Scientist: The target is the integrase core domain protein from Leptospira interrogans.

Target sequence: MAQGNSPVLTESQVQALERRKLEKQVEGEIETEHPGYLGCQDTYYVGTIKGVGRIYQQTFIDSYSKVAMAKLYDRKNALVAADMLNDKVVPWFEEEGVRLLRILTDRGTEYCGNREHHEFQLFLALEDIDHSKTEQDYTSVQWNL

Starting binder: PYIIIFTINDPDGDEIEVRVEVDEDSVEEKIKELEEKIKNTKNPALKQIYKQMLIALELLVKAQ

A model of the two together, with the target as the first chain:
Amino acid sequence: MAQGNSPVLTESQVQALERRKLEKQVEGEIETEHPGYLGCQDTYYVGTIKGVGRIYQQTFIDSYSKVAMAKLYDRKNALVAADMLNDKVVPWFEEEGVRLLRILTDRGTEYCGNREHHEFQLFLALEDIDHSKTEQDYTSVQWNL
Amino acid sequence: PYIIIFTINDPDGDEIEVRVEVDEDSVEEKIKELEEKIKNTKNPALKQIYKQMLIALELLVKAQ
Repeated sequence: MAQGNSPVLTESQVQALERRKLEKQVEGEIETEHPGYLGCQDTYYVGTIKGVGRIYQQTFIDSYSKVAMAKLYDRKNALVAADMLNDKVVPWFEEEGVRLLRILTDRGTEYCGNREHHEFQLFLALEDIDHSKTEQDYTSVQWNL
Repeated sequence: PYIIIFTINDPDGDEIEVRVEVDEDSVEEKIKELEEKIKNTKNPALKQIYKQMLIALELLVKAQ
């Protein structure tokens, strides 16, 4: 299991949140949000288990509904990223009677790649889900909604 | 409310889906509670459950 400190927002992260609030204010005058309008998915390294290896968490959120879904995997790749959508996310939206229209991710290799050979990209294409990407950071994921 | 839906495996290997609601007014208290539980819990499986909840909840809050 990974040991870590409690998350604390940096000054930069606080400023990013303030900027995001202003942008949503302006956009809200001409845009209607709803469940499935924009989802976000990310991978988090949780820890290492002896005999198993590294453990990763796929987390998907729907900002409008304030719902998060999470599942653990023993690997980090396009296949498990697609499995999260296929196994948990899309079925949940189907039960709610709505479609997931767009998903925001970072530019990690589990989410980005050649569509012809990338399971996550293939899944998005087959389900007609648009893909938005954040700016890449070498040491951390920056999340700019 | 914030809703967290995550999967755990029982001892028989079956998947169990867990749904947790967190009141928006008490989210900071819940985060602190989870951080404390992660630190103090000795059971690895239970510690992992608390980590899943914390990671998901923090991501939800960050996206608001």

All structures and binding changes here are computed predictions, not measurements.

For the first step, evaluate P1W/I5M/L60F: better binder, worse binder, or equivalent?

Colleague: A far worse binder, by prediction. In the starting binder, P1 grazes target K66, I5 in strand 1 pairs its backbone with target A68 and A70, and L60 in helix 2 rests against target I61, K66, V67 and A68. The variant has no reliable bound pose. Phenylalanine may crowd that patch, but no single swap can be blamed.

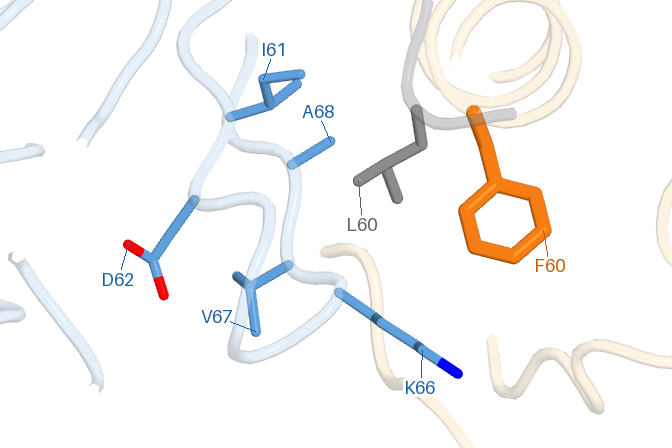
L60F overlaid on the earlier pose near target I61, K66, V67 and A68, with the old side chain gray, the new one orange and target residues blue. Here and below, any dashes link polar atoms that lie close in one sampled model; a bond that most other predictions lack is treated as absent in the text.

Scientist: What is your verdict on I4L/F6L/R19W: a help, a hindrance, or neither?

Colleague: A large predicted hindrance. On binder strand 1, I4 brushes target A68 and F6 lies against target A70, while R19 on strand 2 has no lasting contact. The variant cannot be placed with confidence. The swaps might disturb the strands' packing, though their effects cannot be separated.

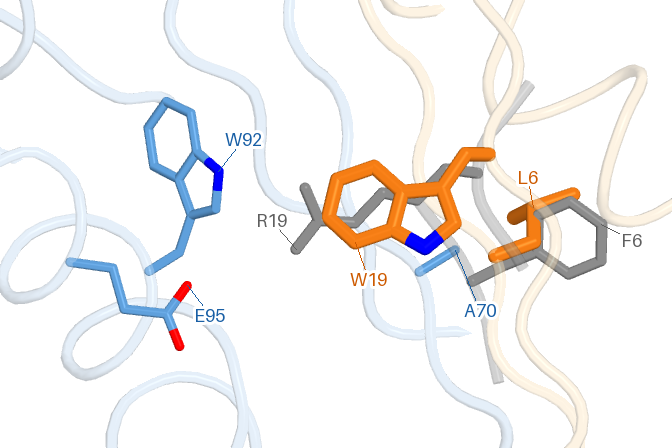
F6L and R19W overlaid on the earlier pose, with target A70, W92 and E95.

Scientist: How does E58D/L60F/Q64F affect recognition of the target?

Colleague: Predicted recognition suffers badly. Binder E58 has no regular partner, but L60 covers the patch around target I61, and Q64 hydrogen-bonds to the backbone of target S63 and leans on K66. No convincing complex emerges afterwards. L60F features in both this setback and the first, making it a suspect without isolating it.

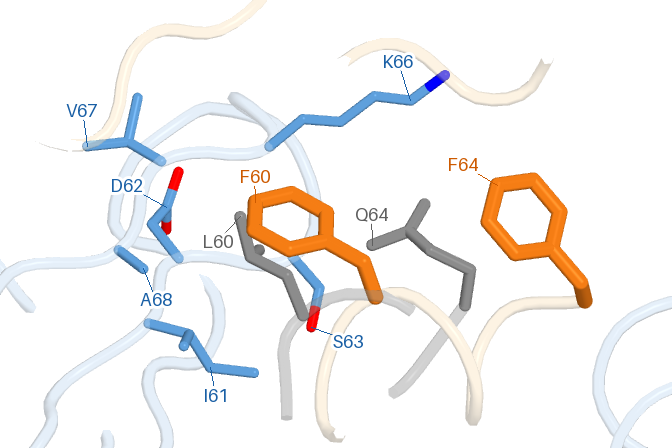
L60F and Q64F overlaid on the earlier pose, with target I61, S63, K66 and A68.

Scientist: Should I3F go into the affinity-maturation round?

Colleague: No; it is predicted to undermine binding severely. Binder I3 forms backbone hydrogen bonds with target K66 and A68 while its side chain meets V67. With phenylalanine, the docking becomes uncertain. The ring may be too bulky to let the two strands pair.

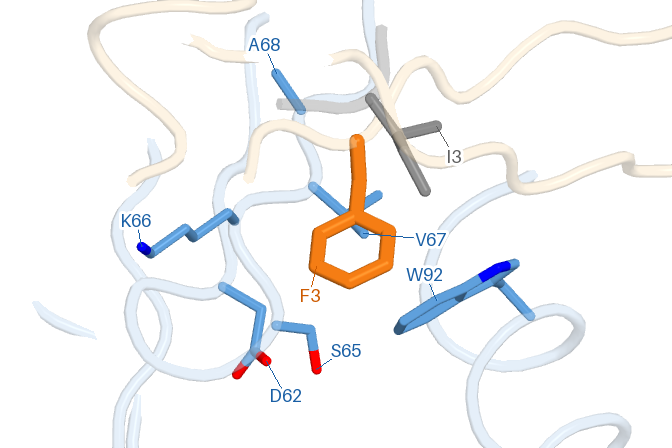
I3F overlaid on the earlier pose, with target K66, V67, A68 and W92.

Scientist: Would you expect I3A to help the binder engage the target?

Colleague: No, it is expected to hinder engagement greatly. Alanine keeps the backbone groups that pair with the target, yet yields no dependable pose. It probably leaves too little side chain against target V67 to support that pairing.

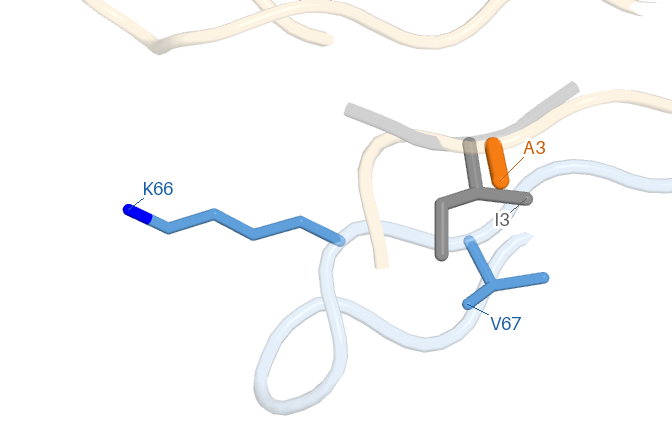
I3A overlaid on the earlier pose, with target K66 and V67.

Scientist: Evaluate K51I, in helix 2: better, worse, or equivalent?

Colleague: A better binder in the predictions, so this becomes the parent sequence. Both the old lysine and the new isoleucine sit against target V46. The likely gain is a better chemical match, with a branched hydrocarbon replacing a flexible, charged side chain beside a nonpolar valine.

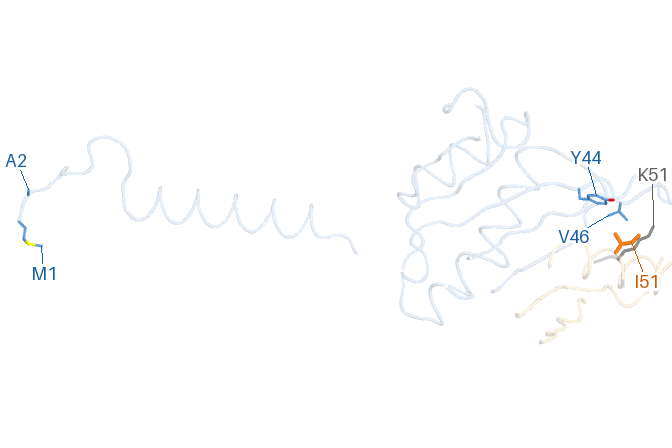
K51I with target Y44 and V46.

Scientist: Is Y2E a help, a hindrance, or neither?

Colleague: A major hindrance to modelled binding. Binder Y2, at the start of strand 1, lies along target K66, and the variant has no trustworthy pose. Glutamate could in principle pair with lysine, but the ring's broad surface against the lysine's hydrocarbon stem may matter more.

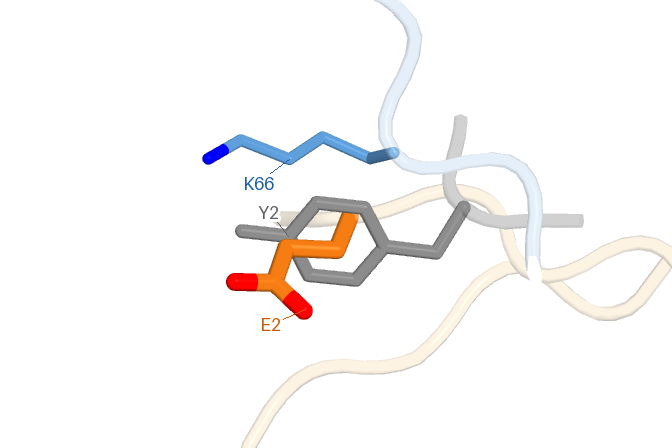
Y2E with target K66.

Scientist: What does I3H do to recognition?

Colleague: Recognition is predicted to suffer greatly. The parent's I3 touches target V67, whereas the histidine variant finds no clear placement. A polar ring seems a poor substitute for an aliphatic side chain there.

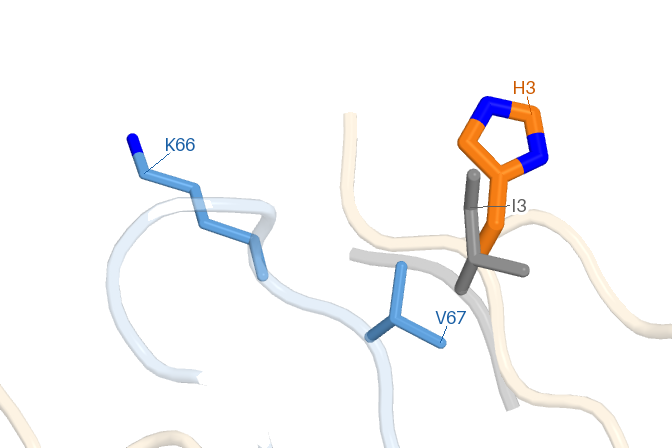
I3H overlaid on the earlier pose, with target K66 and V67.

Scientist: Does L59M, in helix 2, belong in the maturation round?

Colleague: Yes; it boosts predicted binding and joins K51I in the parent sequence. Leucine contacts target T59, I61 and W143. Methionine keeps T59 and I61, gives up W143, and reaches target C40, Q41 and D42. A longer, unbranched chain appears to suit this site.

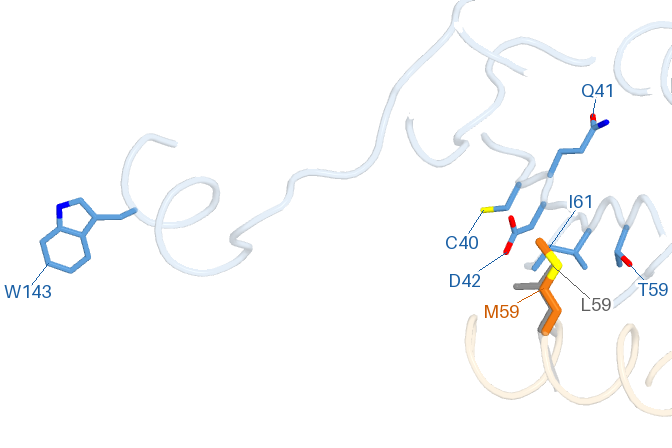
L59M with target C40, Q41, D42, T59, I61 and W143.

Scientist: Would I3T help engagement?

Colleague: No, predicted engagement falls sharply. Threonine branches like isoleucine, but it is smaller and brings a hydroxyl to the spot facing target V67, and no credible pose results. Taken with phenylalanine, alanine and histidine, this suggests that binder position 3 needs both isoleucine's size and its nonpolar character.

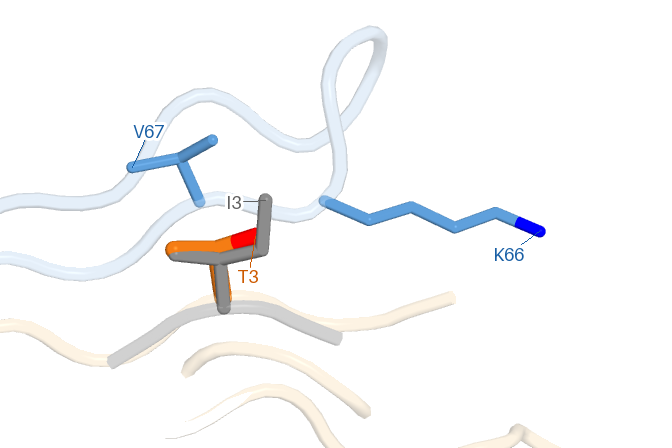
I3T overlaid on the earlier pose, with target K66 and V67.

Scientist: Evaluate E17K, in strand 2: better, worse, or equivalent?

Colleague: A much worse binder, as modelled. Binder E17 forms a salt bridge with target K88, and after the swap the binder's position is uncertain. Reversing the charge plausibly turns an attraction into a repulsion.

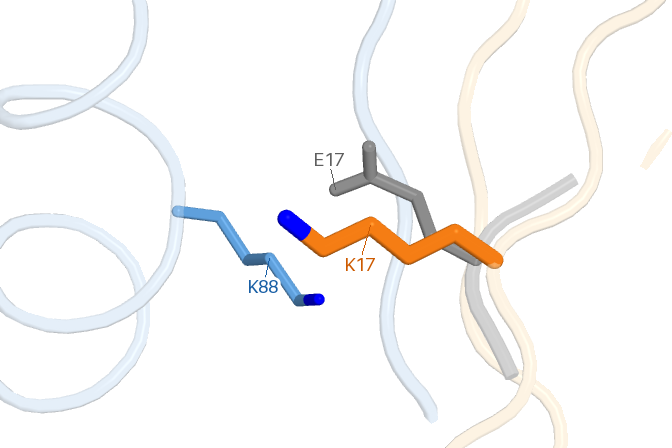
E17K overlaid on the earlier pose, with target K88.

Scientist: Your verdict on Q52K: help, hindrance, or neither?

Colleague: A severe hindrance, by prediction. Binder Q52, in helix 2, has a backbone hydrogen bond with target Q57 and nestles against Q57 and L72. The lysine variant has no reliable docking. This close-fitting site may accept a neutral amide much more readily than a positive charge.

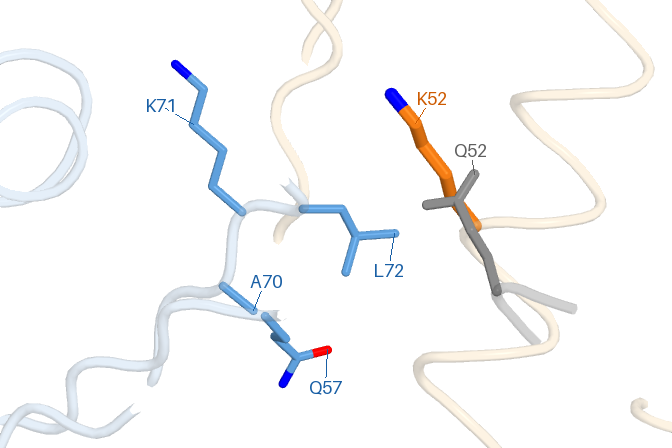
Q52K with target Q57, A70, K71 and L72.

Scientist: How does I51V change recognition?

Colleague: Predicted recognition looks essentially the same, and the parent sequence keeps I51. Valine still meets target V46, so either branched nonpolar residue seems adequate. Elsewhere, binder Q64 loses its hydrogen bond to the backbone of target S63, at no evident cost.

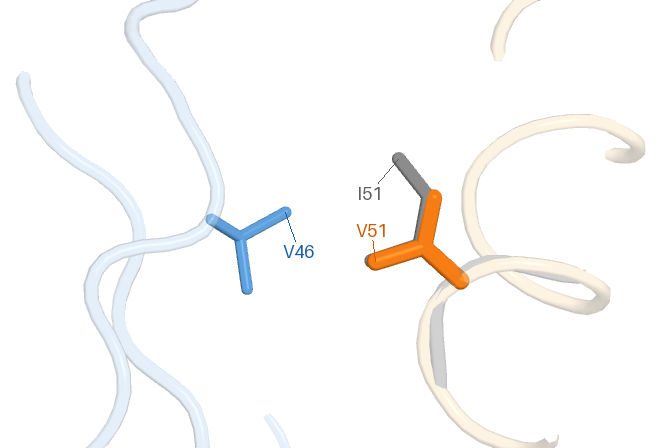
I51V with target V46.

Scientist: Should Q48L/E58Q/M59K, all in helix 2, go into the maturation round?

Colleague: Yes; together they boost computed binding, and all enter the parent sequence. Where binder Q48 only skims target I49 and L72, leucine settles against both. Binder Q58 meets target W143, whereas E58 has no stable partner, and binder I55 also gains contact with W143.

Binder K59 trades methionine's contacts with target C40, Q41 and I61 for Y44, keeps T59 and D42, and forms a salt bridge with D42. Lysine is likewise long and unbranched, with a charge suited to that aspartate. Each swap could contribute, so the credit stays with the group.

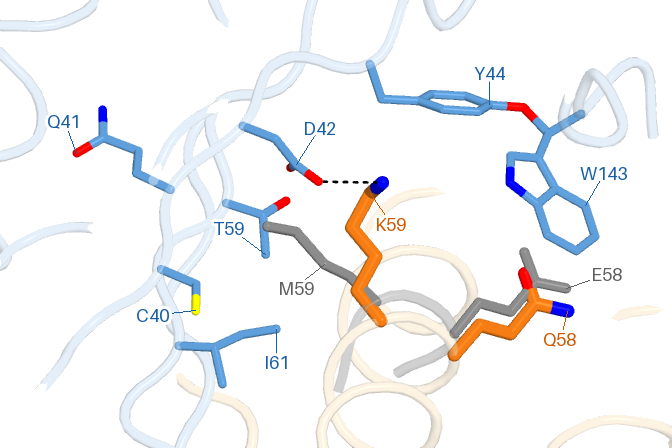
M59K and E58Q with target D42, Y44, T59, I61 and W143.

Scientist: Would you expect F6S to help engagement?

Colleague: No, it is predicted to hinder engagement heavily. Binder F6 covers target A70 from the pairing strand, and serine leaves no well-defined complex. Losing the ring probably removes nonpolar packing and may loosen the binder's own fold. That fits the earlier setback involving F6L, though other swaps accompany that one.

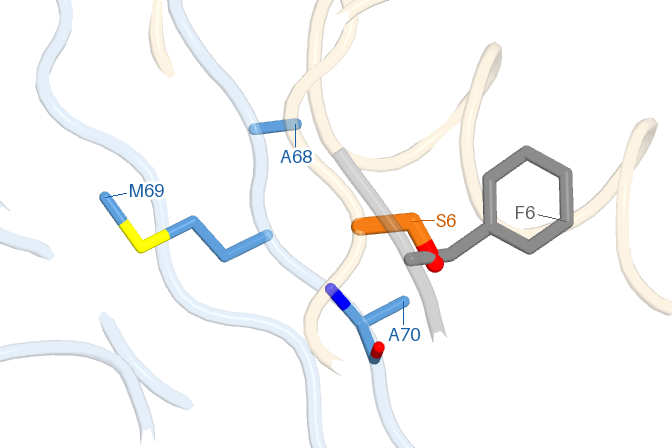
F6S overlaid on the earlier pose, with target A68, M69 and A70.

Scientist: Evaluate E17F/L54T/A56L: better, worse, or equivalent?

Colleague: A far worse binder in the predictions. E17F removes the salt bridge to target K88, and binder position 54 has no persistent contact either way. Binder A56, in helix 2, lightly touches target Q57, T59, A68 and A70, while leucine presses on T59, A68, M69 and A70.

Meanwhile, binder T7 and Q52 lose their backbone hydrogen bonds with target A70 and Q57, and binder L48 leaves target I49. Leucine may wedge the surfaces apart, though the lost salt bridge could matter too.

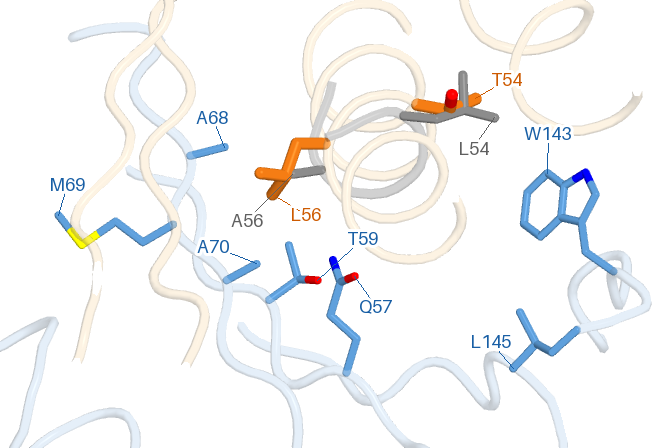
A56L and L54T with target Q57, T59, A68, M69 and A70.

Scientist: Is E15Q, in strand 2, a help, a hindrance, or neither?

Colleague: Neither, really, for predicted binding, so E15 stays. It forms a salt bridge with target K71 but also sits near the negative target D87. Glutamine only grazes both, so the lost attraction and relieved repulsion may cancel. Binder I55 also slips away from target W143.

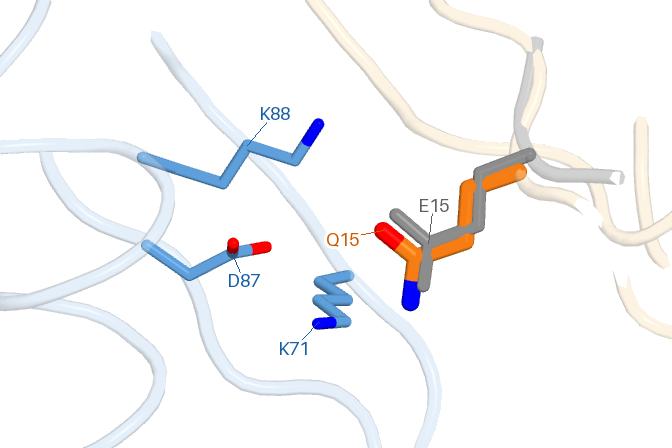
E15Q with target K71, D87 and K88.

Scientist: What is the effect of A56R on recognition?

Colleague: Modelled recognition suffers greatly. Binder A56 faces target Q57, T59, A68 and A70, and with arginine no convincing pose remains. This swap stands alone and, alongside the leucine variant, suggests there is room only for a small side chain.

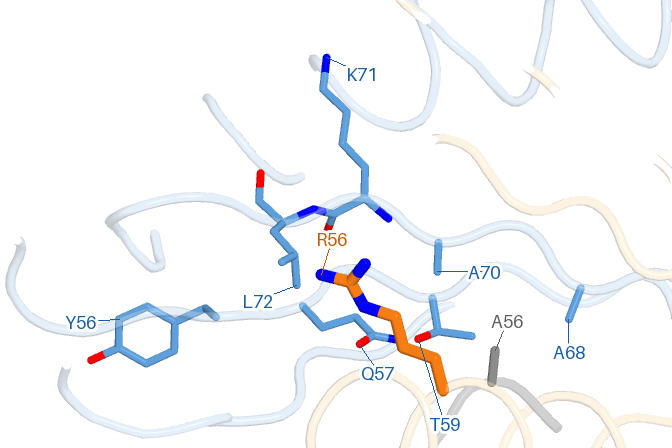
A56R overlaid on the earlier pose, with target Q57, T59, A68 and A70.

Scientist: Should L54Y go into the maturation round?

Colleague: Optional; predicted binding seems unaffected, and the parent sequence keeps L54. Neither side chain makes lasting contact with the target from this helix 2 position, which may explain the tolerance. Binder I55 again loses target W143 without an apparent penalty.

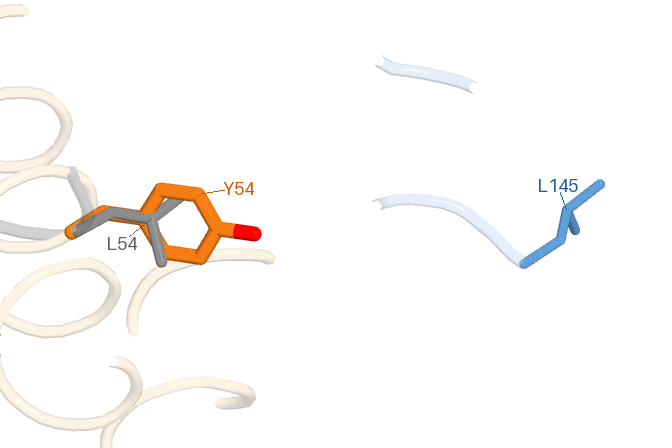
L54Y with target L145.

Scientist: Which design comes out best overall?

Colleague: The one carrying Q48L/K51I/E58Q/L59K relative to the start. It is predicted to bind far better than the starting binder, with a confidently modelled interface.

Final sequence: PYIIIFTINDPDGDEIEVRVEVDEDSVEEKIKELEEKIKNTKNPALKLIYIQMLIALQKLVKAQ

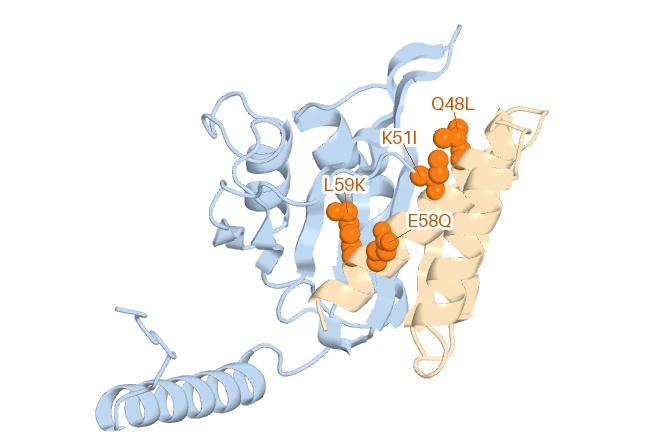
The whole final complex, with the target pale blue, the binder pale orange and side chains that differ from the start as orange spheres.

Scientist: What does this target want from a binder?

Colleague: The predictions favor a strand that pairs with the target's backbone and a closely fitted helix beside it. On the strand, binder I3, I5 and T7 hydrogen-bond along target K66, A68 and A70. Isoleucine is preferred at position 3, with aromatic rings at 2 and 6, and on the neighboring strand an acidic residue at 17 complements target K88.

On the helix, they favor branched nonpolar residues at binder position 51 against target V46, glutamine at 52, a small residue at 56, and a long, unbranched chain at 59 reaching target D42. Lysine there does well in combination with binder L48 against target I49 and L72 and binder Q58 against target W143. Binder I55 and L60 supply further nonpolar contact.

They disfavor rings, shrinkage or polarity at binder position 3, replacing the rings at 2 or 6 with smaller polar groups, positive charge at 17 or 52, and bulk at 56 and possibly 60. Binder positions 15 and 54 look more forgiving, accepting glutamine and tyrosine respectively with little predicted change.